Scientist: The binder covers a mostly helical surface of a bacterial DUF4298 domain-containing protein, where nonpolar side chains lie among many acidic and a few basic ones, beside a short loop.

The target sequence is: MKVLDKLKLLKEAYSDEVELDRVLGKLLDIVLSQYRLRLERYNEELQKFEARYGMKSDEFYRRFEAGELGDAMDFFEWAGLYELRLDILEKIHRLESAS

The starting design, an 81-residue minibinder, is: SGNLDEKAFVKNIKEIQALAQFSKYPKEEIAKILSKLNGLLDAVYKAYGPDALKKIENETVGRAFATGLLMQRKMIRYLKQ

Computed backbone of the complex, before any changes:
């Protein structure tokens, strides 16, 4: 059964669209909570890099992208994680803005 | 995803990452490494589509893909110099 079929059945099952809206809102809250947990893990890993190298991730990313720091193995992982954090923040913002 | 060997992908990205210091390689060697990396990244795009970074749910695979994209960008930059 495809997503649109499931959505159609849910609309048919609820006579009051306000009730369906509340249920869907609770599902979106679960998704948001999962995104926030992922953000917390990213922040923890970024903090480990920051402590190891004595540099905040924002400064690291700017300097790494400018070519000021070279391309050590850790730096690719650190920069990739930084970009993933930006992506999950955008996802969180979109969900918060829709509510 | 359905068609991606995720363990092999992560392993292969880690092997390329371990080479490190790409700016010290001859451009010919960087081009060979980049060709292999492009093949690995292409397999991810085939499995997940053009929005792969946003769609990968396995964190280990997602981090490896992000690392691979960063390495790709750097290698392209070095080849242009």

How do the two fit together?

Colleague: The structures are computational models, and the binding outcomes are predicted from them, not measured. The binder's third helix lies across the target's Phe76, Gly80 and Leu84, flanked by salt bridges. Its first helix and the following loop reach the target's Asp71, Met73 and Glu77. Each variant is built on the best design so far, the incumbent, and compared with it.

Scientist: Binder Glu57 sits in a loop and only grazes the target's Arg38. What does Glu57Val do?

Colleague: It ranks far lower, so the starting design stays. No reliable bound arrangement emerges, which leaves no new contacts to interpret. Losing a negative charge near Arg38 may matter, or the branched valine may distort the loop.

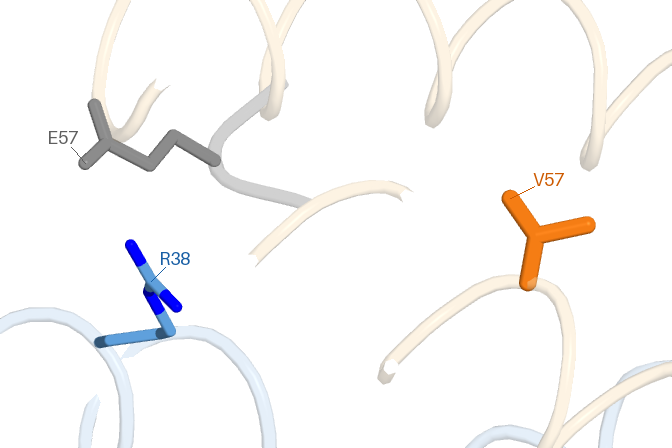
Glu57Val is laid onto the earlier design's pose near target Arg38, with the old side chain gray, the new one orange and target residues blue. Dashes in these pictures mark polar contacts in a single prediction; only those that persist from model to model count as bonds in the text.

Scientist: In the binder's third helix, Thr67 rests against the target's Phe76. How does Thr67Ile fare?

Colleague: Computed binding goes up, and this becomes the incumbent. Ile67 touches both Phe76 and Glu77 of the target, and binder Gln17 gains contacts with the same pair, although the binder's loop loses hydrogen bonds to target Asp71. A larger, fully nonpolar side chain probably suits the aromatic ring better than threonine does.

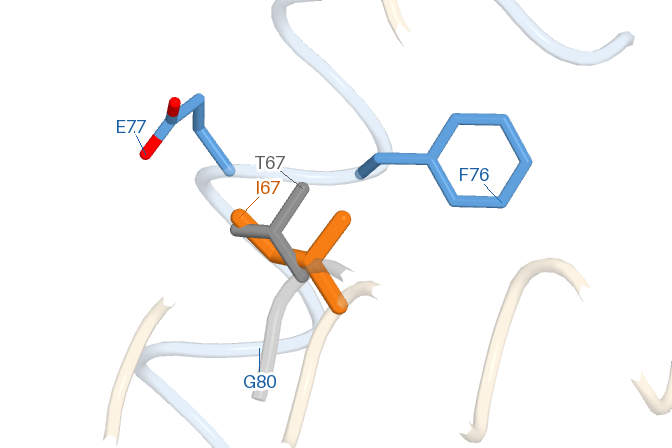
Thr67Ile is shown with target Phe76, Glu77 and Gly80.

Scientist: Ala18, in the binder's first helix, has only a glancing contact with target Met73. What about Ala18Tyr?

Colleague: It is expected to be a much weaker binder and is dropped. The variant cannot be placed on the target with any confidence. Perhaps there is no room for a tyrosine ring here, but that is a guess.

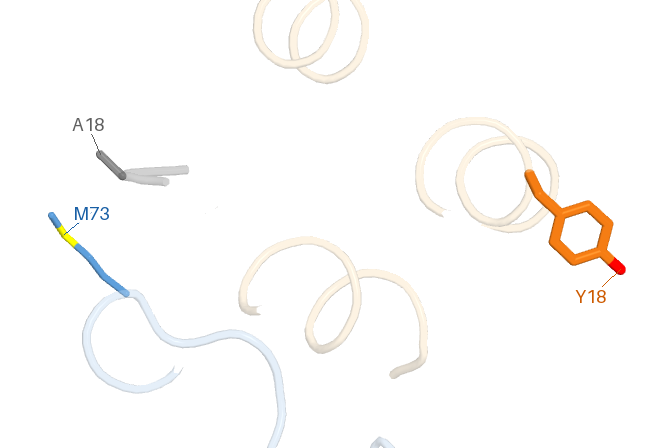
Ala18Tyr is laid onto the earlier design's pose beside target Met73.

Scientist: On the same helix, Lys14 forms a salt bridge with target Glu77. What happens with Lys14Ala?

Colleague: The modelled interaction gets weaker, so lysine stays. Alanine makes no lasting contact with the target, and the missing charge pair is the likely cost in this design.

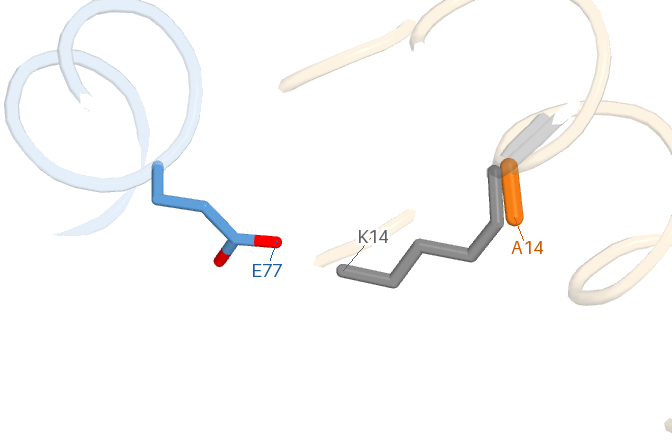
Lys14Ala is shown with target Glu77.

Scientist: Binder Gln17, also in the first helix, lies against target Met73 and Phe76, and hydrogen bonds to Glu77 and the Met73 backbone. How does Gln17Leu compare?

Colleague: It is predicted to bind much more tightly and takes over as incumbent. Leucine gives up the hydrogen bonds but packs against all three residues. In the binder's loop, Ala20 now reaches target Phe76, while Gln21 and Phe22 regain contact with target Asp71. Leucine plausibly covers this patch without the cost of stripping water from an amide. The gain comes even though binder Lys14 and Lys74 lose their salt bridges to target Glu77 and Asp71, respectively.

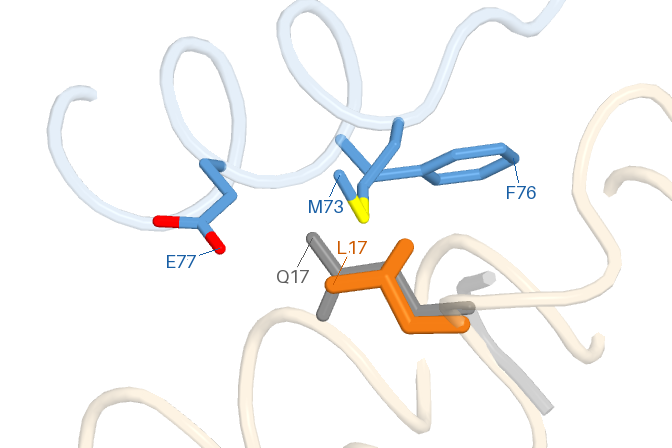
Gln17Leu is shown with target Met73, Phe76 and Glu77.

Scientist: Gly62, in the binder's third helix, hardly reaches target Leu84. What comes of Gly62Leu?

Colleague: Computed binding is about the same, and glycine is retained. Leucine does meet Leu84, but binder Ala66 loses contact with target Gly80, and binder Lys54 loses a salt bridge to target Glu90. The gain and the losses may cancel.

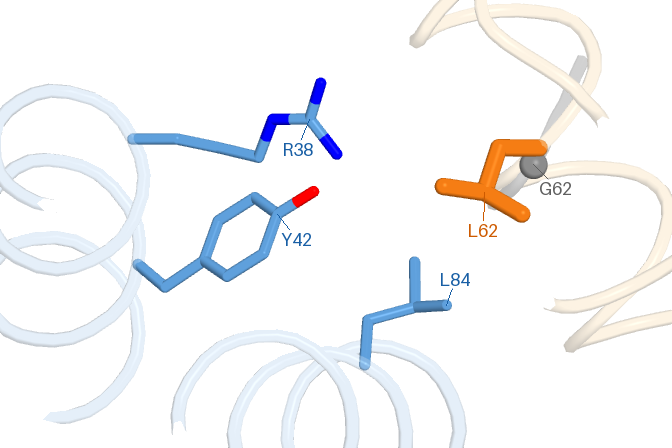
Gly62Leu is shown with target Arg38, Tyr42 and Leu84.

Scientist: Further along that helix, Leu70 presses on the target's Phe76, Ala79 and Glu83. And Leu70Ala?

Colleague: It ranks higher and is carried forward. Alanine only brushes Phe76 and Ala79, but binder Ser23 and Tyr78 gain hydrogen bonds to target Asp71. The smaller side chain may let the binder settle closer to the target's loop. A residue can make several contacts and still be a poor fit for the interface as a whole.

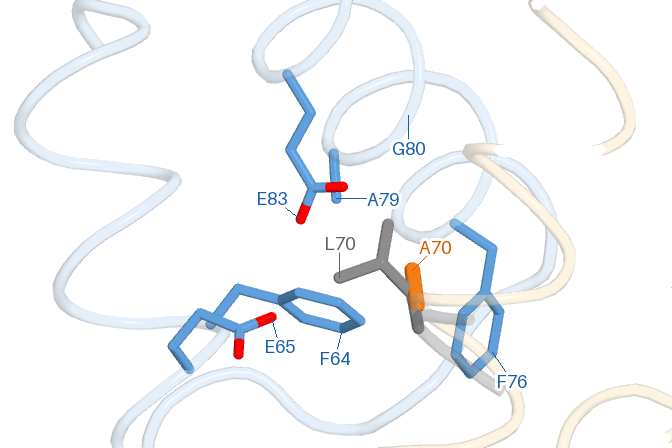
Leu70Ala is shown with target Phe64, Glu65, Phe76, Ala79, Gly80 and Glu83.

Scientist: So Tyr78, near the end of the binder's third helix, now lies against target Asp71 and hydrogen bonds to it. What does Tyr78Glu do?

Colleague: Computed binding goes down sharply, and tyrosine stays. Glutamate finds no stable partner on the target. Binder Lys74 trades its hydrogen bond to the target's Phe64 backbone for contact with Asp71, and binder Arg77 gains a salt bridge to target Glu65. The likely trouble is repulsion between the new carboxylate and Asp71.

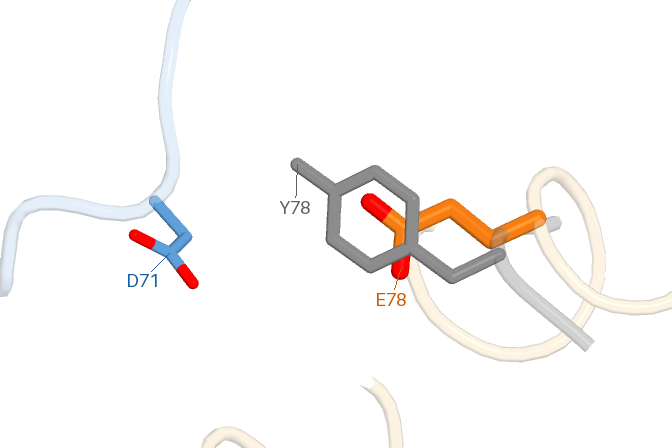
Tyr78Glu is shown with target Asp71.

Scientist: The binder's loop residue Phe22 touches target Phe76, while its backbone hydrogen bonds to Asp71. Where does Phe22Ile land?

Colleague: It is predicted to bind more weakly and is set aside. Isoleucine keeps both contacts, but binder Tyr78 loses its hold on Asp71, and binder Gln21 switches from packing against that residue to a backbone hydrogen bond. The phenylalanine ring may support the local arrangement in a way isoleucine cannot.

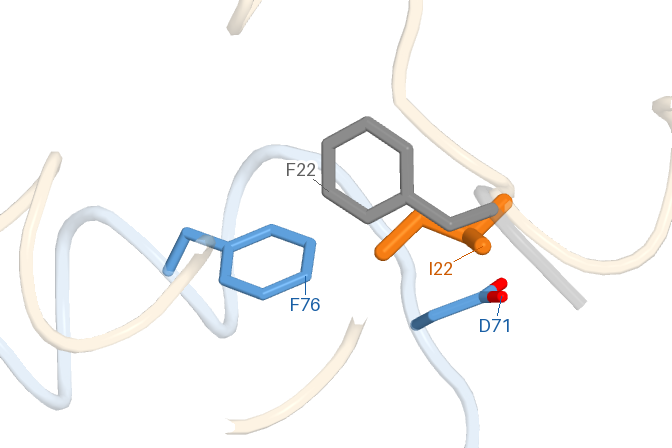
Phe22Ile is shown with target Asp71 and Phe76.

Scientist: Next door, binder Gln21 leans on target Asp71. What about Gln21Asn?

Colleague: It ranks about level with the incumbent, which stays. Asn21 makes a backbone-to-backbone hydrogen bond with Asp71 in place of the packing, suggesting that glutamine's extra length contributes little.

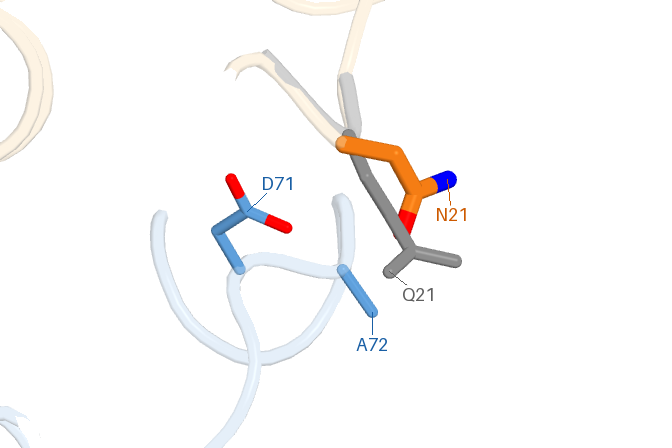
Gln21Asn is shown with target Asp71 and Ala72.

Scientist: Met71, in the binder's third helix, also contacts target Phe76. How does Met71Ile do?

Colleague: The modelled interaction is essentially unchanged, so methionine remains. Isoleucine still meets Phe76, though binder Ala20 no longer does. Either nonpolar side chain seems able to cover this part of the ring.

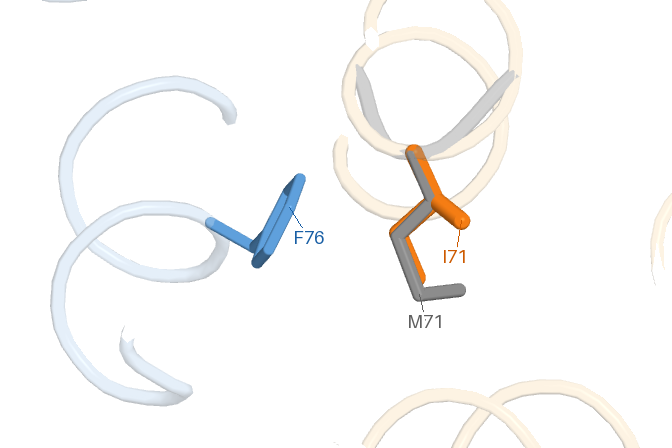
Met71Ile is shown with target Phe76.

Scientist: Back at binder Tyr78, with its hydrogen bond and packing to target Asp71, what does Tyr78Leu do?

Colleague: Computed binding holds about steady, and the incumbent is kept. Leucine scarcely reaches Asp71, and binder Lys74 shifts its contacts just as it does with glutamate here. Both substitutions lose tyrosine's hydrogen bond, so the glutamate penalty more likely comes from its negative charge than from that loss.

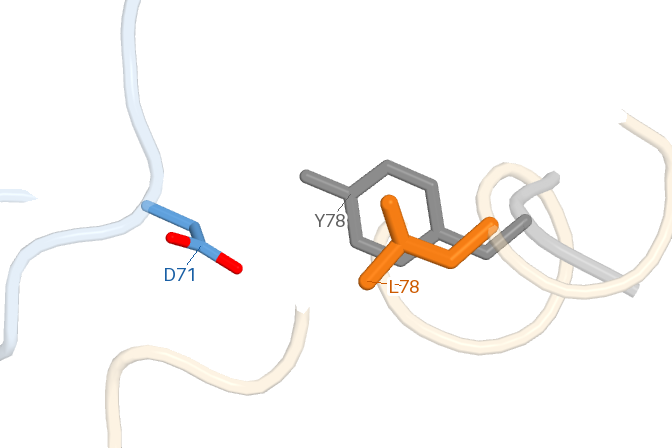
Tyr78Leu is shown with target Asp71.

Scientist: Binder Leu17 covers the target's Met73, Phe76 and Glu77. What happens with Leu17Ser?

Colleague: The variant is expected to be a far weaker binder, so leucine stays. Serine keeps only a marginal contact with Met73. The binder's loop contacts also shift, with Ala20 leaving target Phe76 and Ser23 losing its backbone hydrogen bond to target Asp71. A short polar side chain probably leaves the patch uncovered.

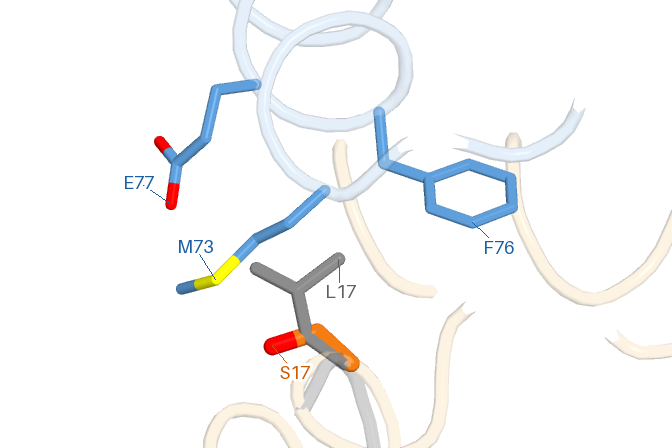
Leu17Ser is shown with target Met73, Phe76 and Glu77.

Scientist: And Leu17His, replacing the same leucine over those three residues?

Colleague: It is predicted to bind about as tightly, and leucine is retained. Histidine lies against target Met73 and Phe76 and hydrogen bonds to the Met73 backbone. Binder Lys54 and Arg63 also gain salt bridges to target Asp87 and Glu77, respectively. The position apparently tolerates some polarity if there is enough bulk to cover the patch. Glutamine makes similar contacts, though, so contacts alone do not explain why histidine matches leucine while glutamine falls short.

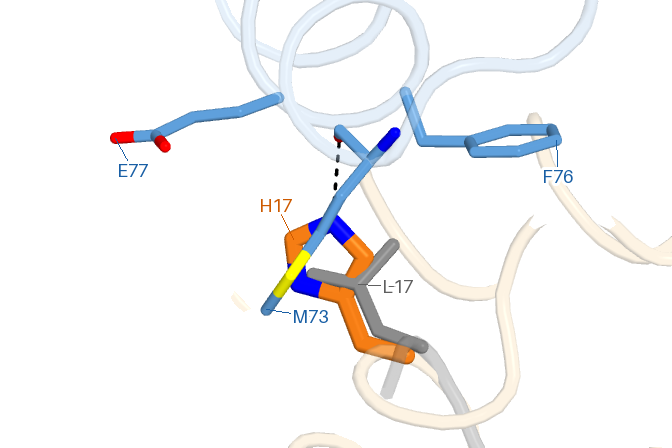
Leu17His is shown with target Met73, Phe76 and Glu77.

Scientist: Ala66, in the binder's third helix, sits against target Gly80 and Leu84. How does Ala66Ile fare?

Colleague: The modelled interaction gets much weaker, and alanine stays. Isoleucine keeps both contacts and adds target Leu81, but binder Ala20, Ser23 and Lys54 lose interactions with target Met73, Asp71 and Glu90, respectively. Glycine allows helices to approach closely, so a bulky residue opposite it probably wedges them apart and disturbs both ends of the interface.

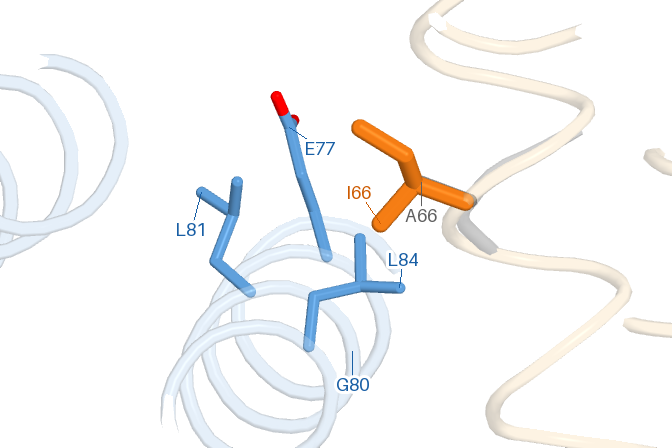
Ala66Ile is shown with the old binder laid onto the new pose, beside target Glu77, Gly80, Leu81 and Leu84.

Scientist: At binder Gln21, the loop residue resting on target Asp71, what does Gln21His do?

Colleague: It ranks about the same and is not adopted. Histidine hydrogen bonds to Asp71 and touches target Ala72. With glutamine, asparagine and histidine all comparable, this position seems to accept several polar side chains.

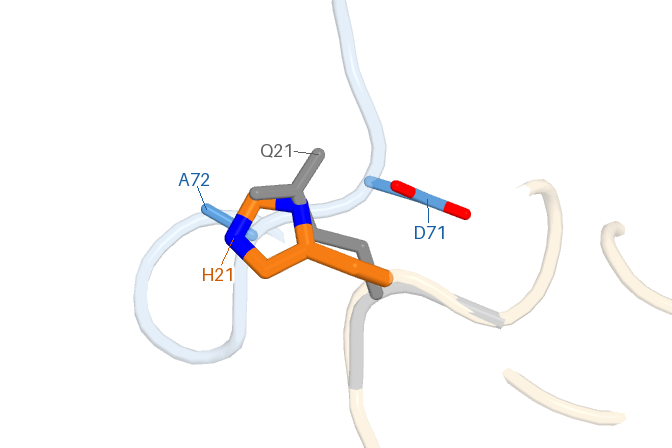
Gln21His is shown with target Asp71 and Ala72.

Scientist: Which design ranks highest overall?

Colleague: The one carrying Gln17Leu, Thr67Ile and Leu70Ala. It is predicted to bind far more tightly than the starting design, and its interface is modelled with confidence.

Its sequence is: SGNLDEKAFVKNIKEILALAQFSKYPKEEIAKILSKLNGLLDAVYKAYGPDALKKIENETVGRAFAIGLAMQRKMIRYLKQ

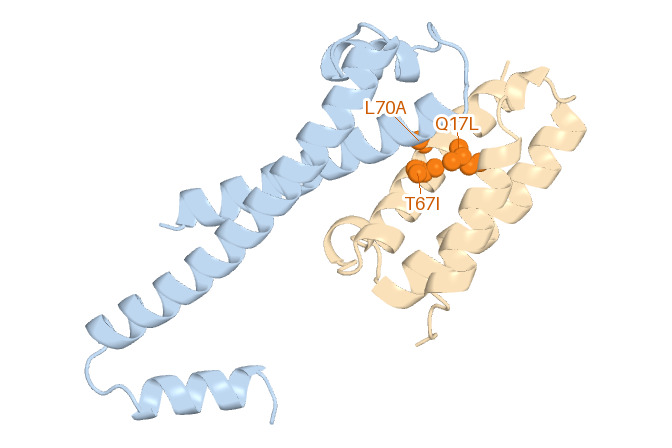
The whole final complex is shown with the target pale blue, the binder pale orange and the side chains that differ from the start as orange spheres.

Scientist: What does this target want from a binder?

Colleague: The predictions favor nonpolar cover around the target's Met73 and Phe76. On the binder, that means leucine or the more polar histidine at 17, phenylalanine at 22, isoleucine at 67, and methionine or isoleucine at 71. They favor small residues at binder positions 66 and 70, where the third helix passes the target's Ala79 and Gly80.

Polar contacts surround this core. Binder Ser23, Tyr78 and the Phe22 backbone hydrogen bond to target Asp71, although leucine serves about as well at 78 and position 21 is permissive. Binder Glu59 pairs with target Arg38 and Arg41, while binder Lys54, Arg63 and Arg73 pair with target glutamates, though no variant tests those residues directly. Lysine is preferred to alanine at binder position 14, at least while its salt bridge is present.

On the binder, the predictions argue against a bulky residue at 18 or 66, a short polar one at 17, valine in place of Glu57, and a negative charge at 78, facing the target's Asp71.